# Minibinder variants against a plant choline kinase

The target was choline kinase from Mesangiospermae.

Target sequence: MIDEENSSITFIDYEFASHNHIAYDLAYHFCEMEADYHSDNPHVIHYSKYPGLEERQRFIYIYLSSDGKKPSNIEVEQLVNVAEKYTLACHLFYGLWGLLWNAIRTADFDCKEYARQRLEQYWSKKITLLDSSSIISQNGICQ

Starting minibinder: SEAAELRPLYERLSRDADEVVRILAEDAGASGPEAVRRVRREGRVLLRRFRAPIRRKEREERQ

The predicted pose of the binder on its target:
């Protein structure tokens, strides 16, 4: 999640291809489901609240169906997979904001612990993506 | 929390942002060039927004 009120880039920078834009926004949506910023401990990330595969597929199917067209199973699967890869960037950017805000003291929120959790997700996700990209899986590490 | 810690942190995070771009760009099944360019730009924008605050903090601690 970007804490800045305006995360927009100039229109020409985007190349405005909505498909890729959607996957990145979906990644942020799913990552935000792990947080409860209105709780007593708003900095805590609840890893088990990340939506499972079936829930993500259902959400994306509904999302793609909203314009009256029914997506194919391949389209849903592709968008699910692409969104999952973009969570790598989401975790890093959340962590980056938390570390930098903690250093310049711009928030009352426990930015340091928030960042630690998000960067742990970043590292874990990076390992998973590198294993999948190489189609090389170490025995006993896959879950 | 001291200025001496901020520069190494910034440099490490800059490398991580570049690594994310590399990972996404090299994944044959993952994404088109437009998506990777967006991630690269957002990482650069984010890092630039913290450059001035970090330099300001470094100046304050050199007194």
């Amino acid at each position: 999640m970007i804490d800045e009120e305006n995360s927009s880039i100039t229109f020409i920078d985007y190349e405005f291809a909505s498909h890729n834009h959607i996957a990145y926004d979906l990644a942020y949506h799913f990552c935000e489901m792990e947080a409860d910023y209105h709780s007593d401990n708003p900095h805590v990330i609840h890893y088990s609240k990340y939506p499972g595969l079936e829930e993500r597929q259902r959400f994306i199917y509904i999302y793609l169906s909203s314009d009256g067209k029914k997506p194919s199973n391949i389209e849903v699967e592709q968008l699910v997979n692409v969104a999952e890869k973009y969570t790598l960037a989401c975790h890093l950017f959340y962590g980056l904001w938390g570390l930098l805000w903690n250093a310049i003291r711009t928030a009352d929120f426990d930015c340091k612990e928030y960042a630690r959790q998000r960067l742990e997700q970043y590292w874990s996700k990076k390992i998973t993506l590198l294993d999948s990209s190489s189609i090389i899986s170490q025995n006993g590490i896959c879950q | 929390s001291e200025a001496a810690e901020l520069r190494p942190l910034y440099e490490r995070l800059s490398r991580d942002a570049d690594e994310v771009v590399r990972i996404l760009a090299e994944d044959a099944g993952a994404s088109g060039p437009e998506a990777v360019r967006r991630v690269r730009r957002e990482g650069r924008v984010l890092l630039r927004r913290f450059r001035a605050p970090i330099r300001r903090k470094e100046r304050e601690e050199r007194q």

All structures and binding outcomes described here were computed, and none was measured experimentally.

## Round 1

The binder replacements R38→F + V39→P + L46→K scored below the starting design, which remained the template. R38 had formed a salt bridge with target D25, while V39 and L46 lay against aromatic residues including target F93. Removing these contacts, and placing proline within a helix, plausibly explained the binder's move to a different pose, with F38 against target L64 and L79.

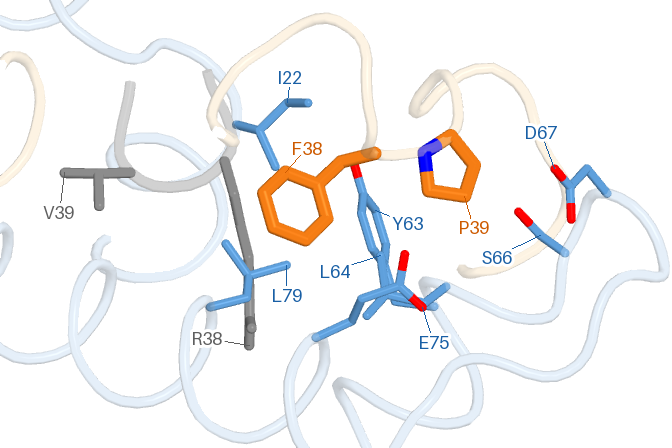
R38→F + V39→P near target I22, L64 and L79, with the old binder overlaid on the new pose (old side chains gray, new orange, target blue). These views use one predicted model apiece and draw its polar contacts as dashes; the description keeps to bonds found in a majority of the models.

## Round 2

A17→F + E42→Y scored level with the template and was not kept. Both new rings reached target F93, and F17 also met L92. The pose shifted, however, and the loss of the E42 hydrogen bond to target Y24 and of other binder contacts with L92 may have offset these gains.

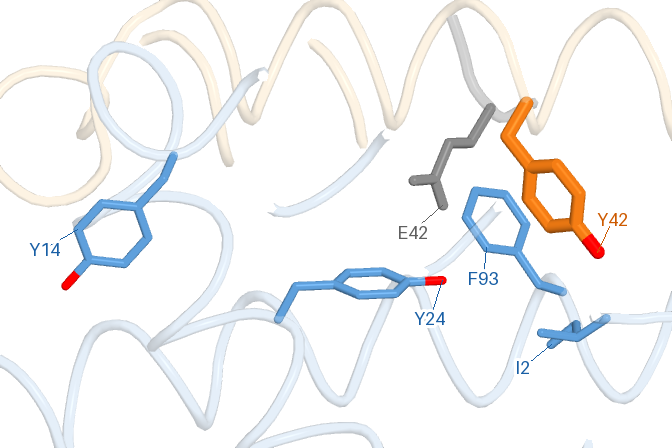
E42→Y near target Y24 and F93.

## Round 3

E19→D + G29→P was predicted to bind more tightly and became the template. The shorter D19 kept the salt bridge to target K126 and also packed against it. In a shifted pose, binder D16 gained its own bridge to that lysine. P29 made no stable contact but may have stiffened the loop, so neither replacement could be credited alone.

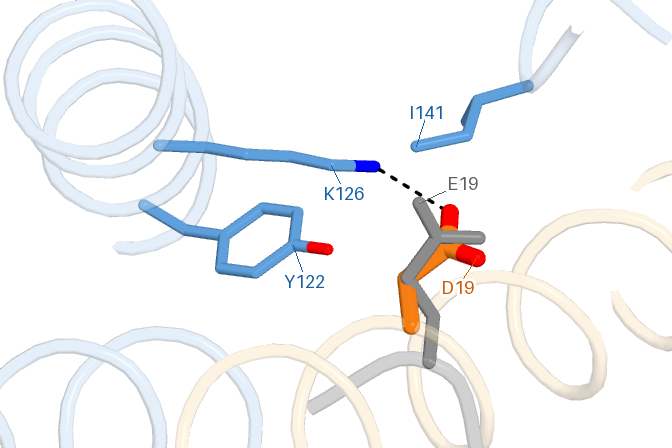
E19→D near target Y122 and K126.

## Round 4

D19→E + S31→P + R49→L scored below the template and was dropped. E19 retained the salt bridge to target K126 but not the packing, and L49 lacked the arginine's contact with target W97. These losses apparently outweighed new P31 contacts with target N20 and V82.

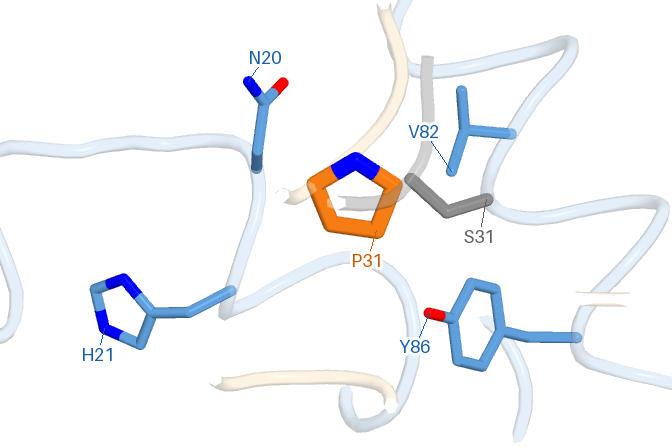
S31→P near target N20, V82 and Y86.

## Round 5

With V20→K + I23→V + E42→M, the design scored far below the template and could not be reliably placed. V20 had nestled against target L88, A89 and Y122, a largely nonpolar site probably ill suited to lysine. Shortening I23 and removing the E42 hydrogen bond could also have contributed.

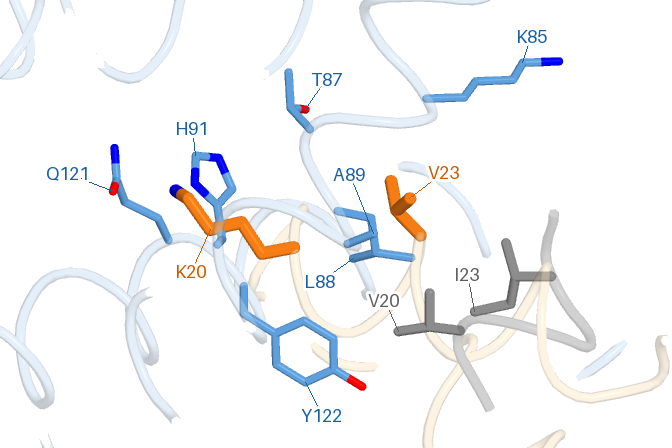
V20→K + I23→V overlaid on the template pose, near target L88, A89 and Y122.

## Round 6

R22→N + G32→L scored far lower and left the binding pose uncertain. R22 had no stable contact, and G32 only grazed target N20 and Y86, so contacts explained little. The loop may have needed glycine's backbone freedom.

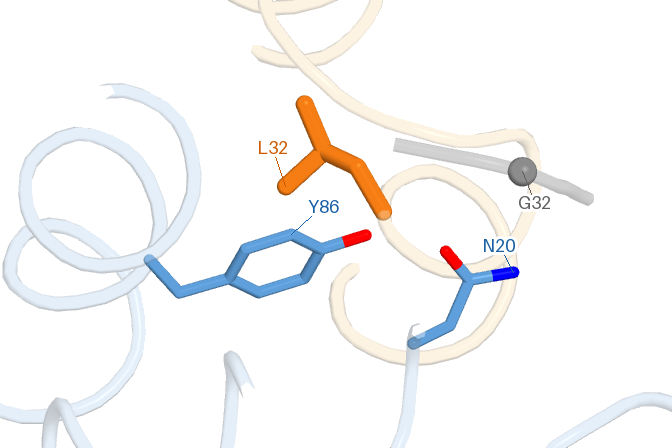
G32→L overlaid on the template pose, near target N20 and Y86.

## Round 7

P33→D + A35→P + F50→L scored above the template and replaced it. D33 hydrogen-bonded to target N20, and P35 added H21 to the alanine's contacts with target N20 and Y86. Proline is often well tolerated near the start of a helix, as here in the second. L50 preserved nonpolar packing against target L99 and L100. The individual contributions were not separated.

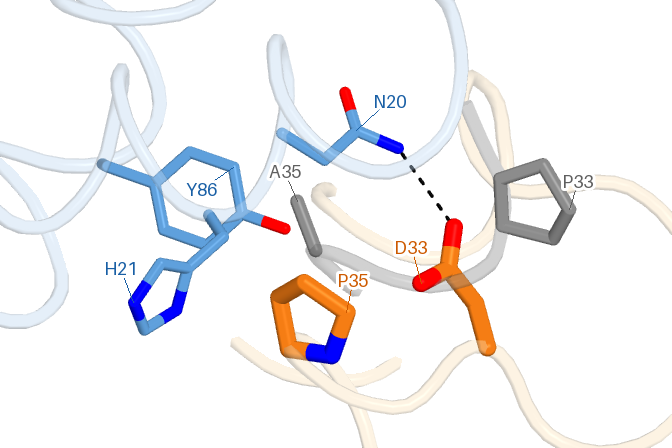
P33→D + A35→P near target N20, H21 and Y86.

## Round 8

Tighter binding was predicted for L24→V + S31→P + R49→Y, which became the template. V24 still met target K85 and Y86, Y49 still met L100, and P31 had no persistent partner. Binder V20 regained target L92, although D16 lost two hydrogen bonds. A smaller residue 24 may have let the first helix seat better, but the contacts offered no clear explanation.

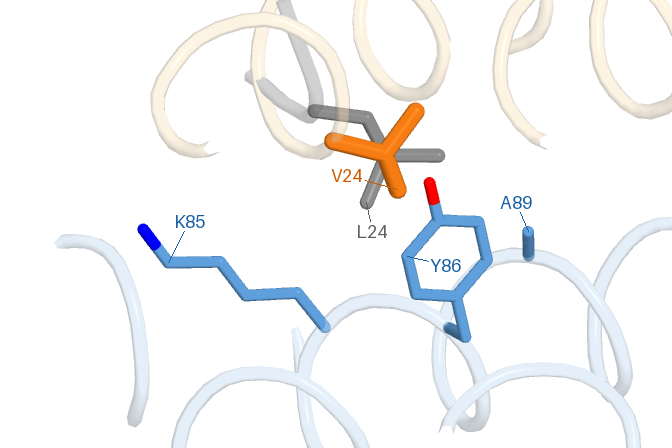
L24→V near target K85, Y86 and A89.

## Round 9

D16→Y + D27→W + P53→S scored far below the template, with no dependable pose. The aspartates had paired with target K126 and K85, respectively, and P53 had rested on A103 and I104. Exchanging two complementary charges for bulky rings was a likely cause.

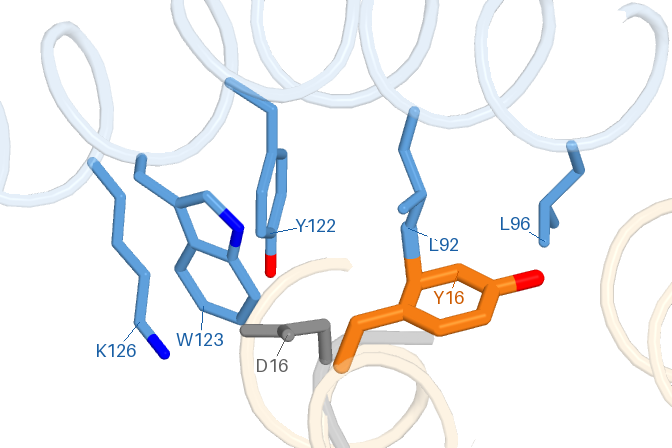
D16→Y near target L92, Y122 and K126.

## Round 10

E42→K + R56→H was predicted to bind more weakly and was dropped. K42 still lay against target F93, and H56 lost only a marginal contact with A103. Farther away, binder L9 and L13 lost packing against target L99, W123 and L119, suggesting an indirect loosening of the first helix.

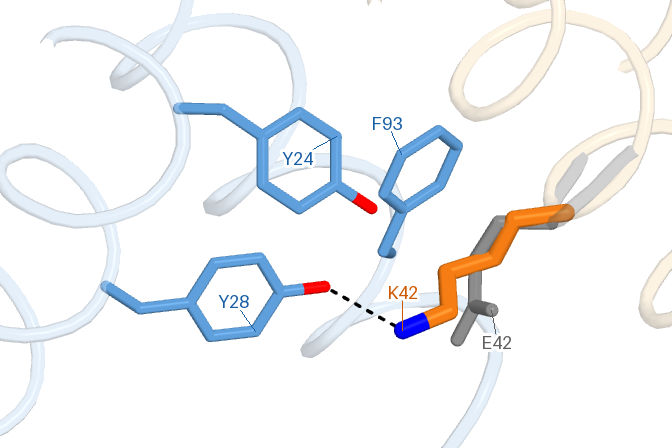
E42→K near target Y24, Y28 and F93.

## Round 11

P35→L + R38→I scored far lower, and no convincing complex emerged. P35 had fitted against target N20, H21 and Y86, where leucine may have been too large. Isoleucine also could not reproduce the R38 salt bridge to target D25.

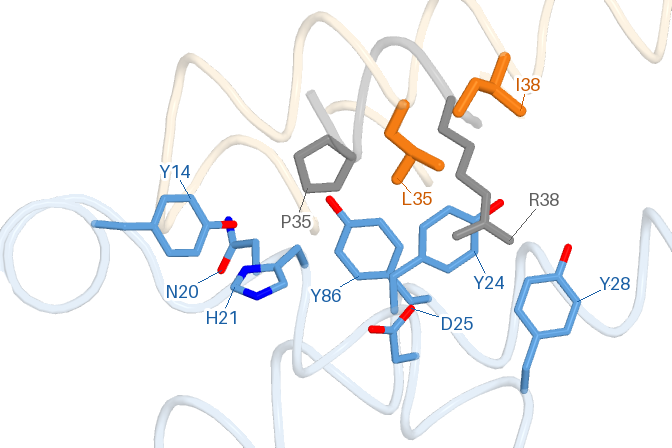
P35→L + R38→I overlaid on the template pose, near target H21, D25 and Y86.

## Round 12

D33→N + G43→A + L47→I scored below the template and was not retained. Residues 33 and 43 remained marginal contacts, and I47 kept target L96. Binder D16 lost target L92, and D27 lost a backbone hydrogen bond involving target N20, but gains elsewhere left the cause unclear.

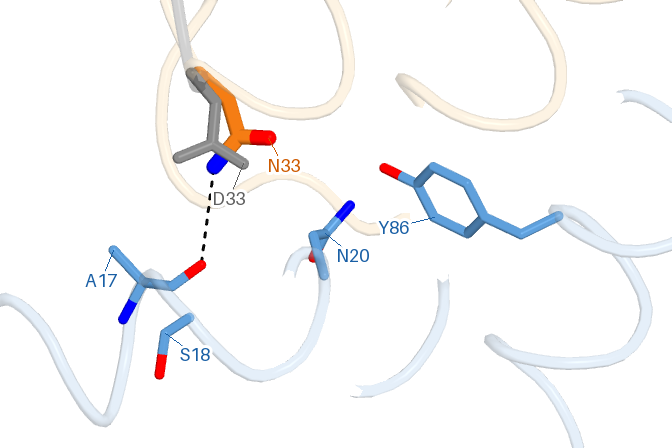
D33→N near target A17, N20 and Y86.

## Round 13

Predicted binding was essentially unchanged by P8→A + R38→D + Y49→L, and the template stayed. Residue 8 made no stable contact, and L49 maintained packing on target L100. D38 gave up the salt bridge to target D25, which thus appeared dispensable, although the return of two binder D16 hydrogen bonds may have compensated.

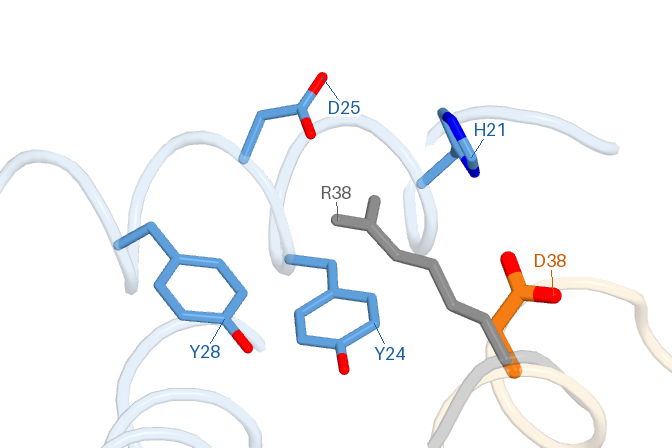
R38→D near target H21, Y24 and D25.

## Round 14

P35→A + R38→A + P53→V scored on a par with the template and was not adopted. A35 kept all of the proline's partners, A38 still touched target Y24, and V53 retained A103 but not I104. Losing the bridge to target D25 again appeared tolerable, pointing to bulk or branching as the problem in round 11.

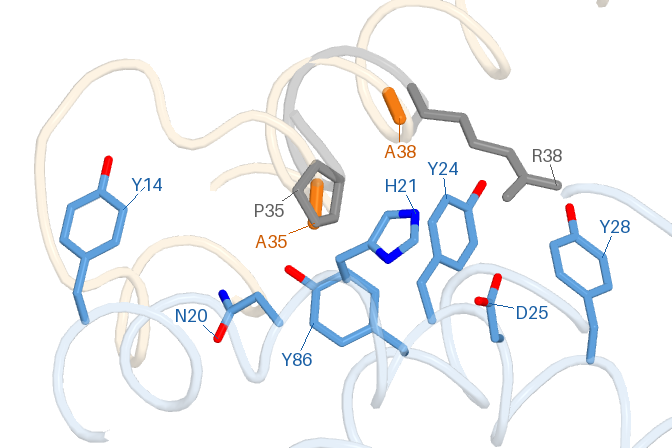
P35→A + R38→A near target H21, Y24, D25 and Y86.

## Round 15

V20→I + R38→V + E42→R scored far below the template and gave no reliable pose. Target L88, A89, L92 and Y122 surrounded V20, perhaps leaving no room for an extra carbon. Alternatively, β-branched V38 may have disfavored the helix, or R42 may have been poorly accommodated beside target F93.

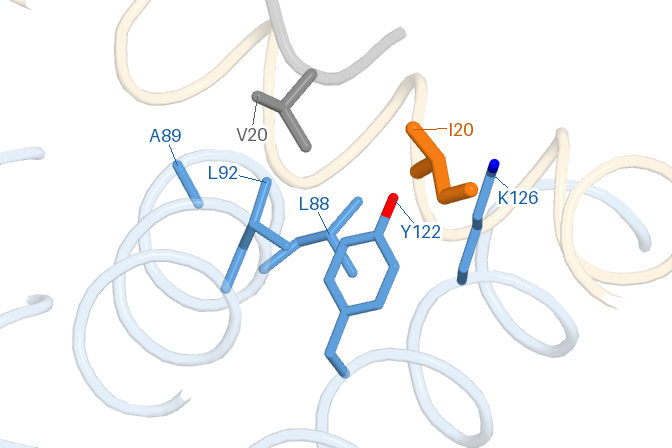
V20→I overlaid on the template pose, near target L88, A89, L92 and Y122.

## Round 16

L9→V + L47→A + L50→Y scored far lower, with the binder's position unresolved. The three leucines had covered target L96, L99, L100 and W123. Shortening two and adding a hydroxyl group at the third probably degraded this hydrophobic packing.

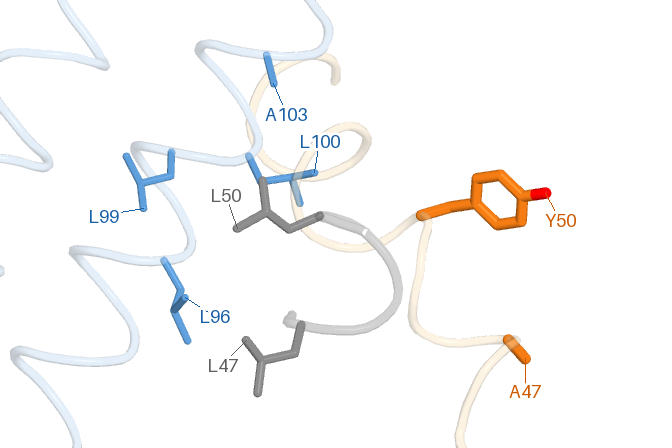
L47→A + L50→Y overlaid on the template pose, near target L96, L99 and L100.

## Round 17

L46→M + L50→Y scored far below the template and yielded no trustworthy pose. L46 had packed against target F93, L96 and W97, and methionine is a fairly conservative substitute. Suspicion therefore fell on Y50, shared with round 16 but never tested alone. Since phenylalanine had been accommodated there earlier, the hydroxyl may have mattered more than the ring.

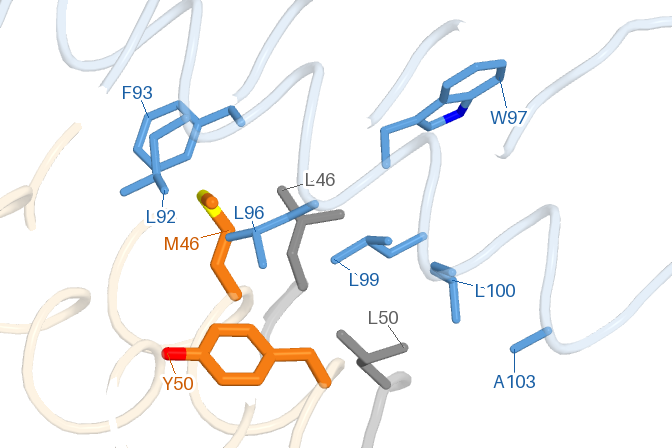
L46→M + L50→Y overlaid on the template pose, near target F93, W97, L99 and L100.

## Round 18

D19→Y + I23→W + D33→Y scored far lower, and the complex could not be modelled with confidence. Y19 removed a salt bridge to target K126, while W23 may have crowded the site beside target K85. D33 had only brushed target S18 and N20.

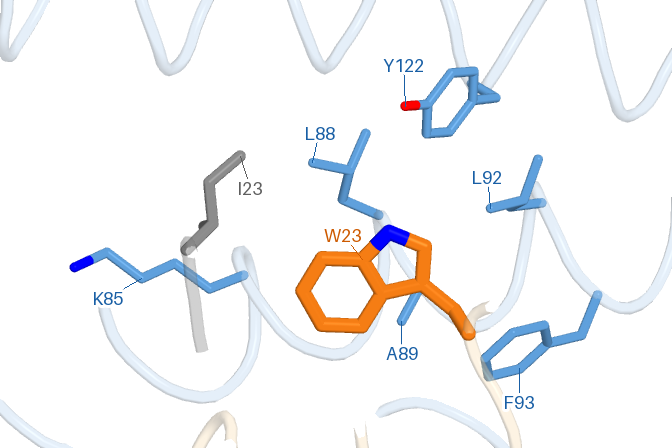
I23→W overlaid on the template pose, near target K85, L88 and A89.

## Round 19

D19→A + V24→I was predicted to bind much more weakly and was dropped. A19 lost the salt bridge and only grazed target K126. I24 kept target K85 and Y86, but binder D16 and V20 both lost target L92. The missing charge was a plausible cause, though I24 could also have displaced the helix.

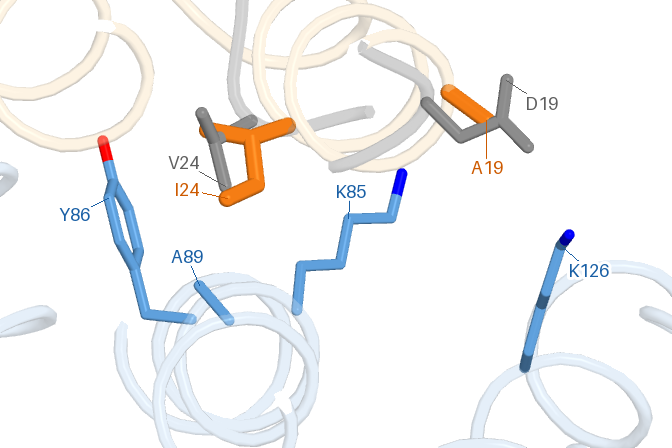
D19→A + V24→I near target K85, Y86 and K126.

## Final design and target preferences

The best design combined the replacements from rounds 3, 7 and 8. It scored far above the starting design and had a confidently predicted interface.

Final sequence: SEAAELRPLYERLSRDADDVVRIVAEDAPAPGDEPVRRVRREGRVLLRYLRAPIRRKEREERQ

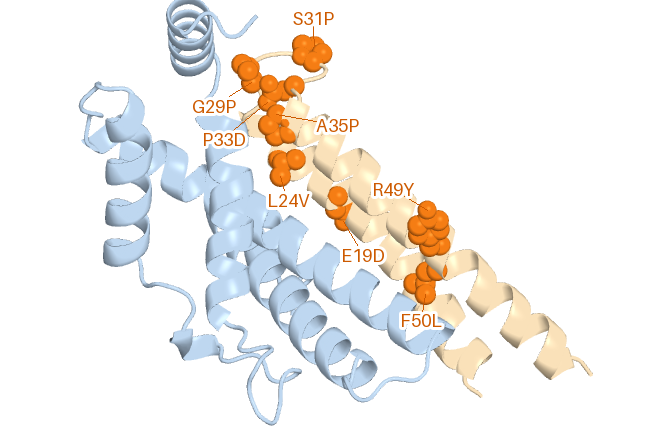
The final complex, with the target pale blue, the binder pale orange and side chains differing from the start as orange spheres.

The predictions favored a hydrophobic core flanked by acidic residues, although every round combined replacements and single-position preferences remained inferences. Binder L9, L13, L46, L47 and L50 covered the target surface around F93, L96, W97, L99, L100 and W123. Compact valines at binder positions 20, 24 and 39 suited the region around target Y86 and A89. Binder D16 and D19 paired with target K126, and E26 and D27 with target K85.

Proline or alanine suited binder position 35, tyrosine or leucine served at 49, and the R38 salt bridge appeared optional. The predictions argued against combinations that removed the acids facing the target's lysines, shortened the core leucines, enlarged binder residues 20 or 35, replaced G32 with leucine, or introduced β-branching at 38 or tyrosine at 50.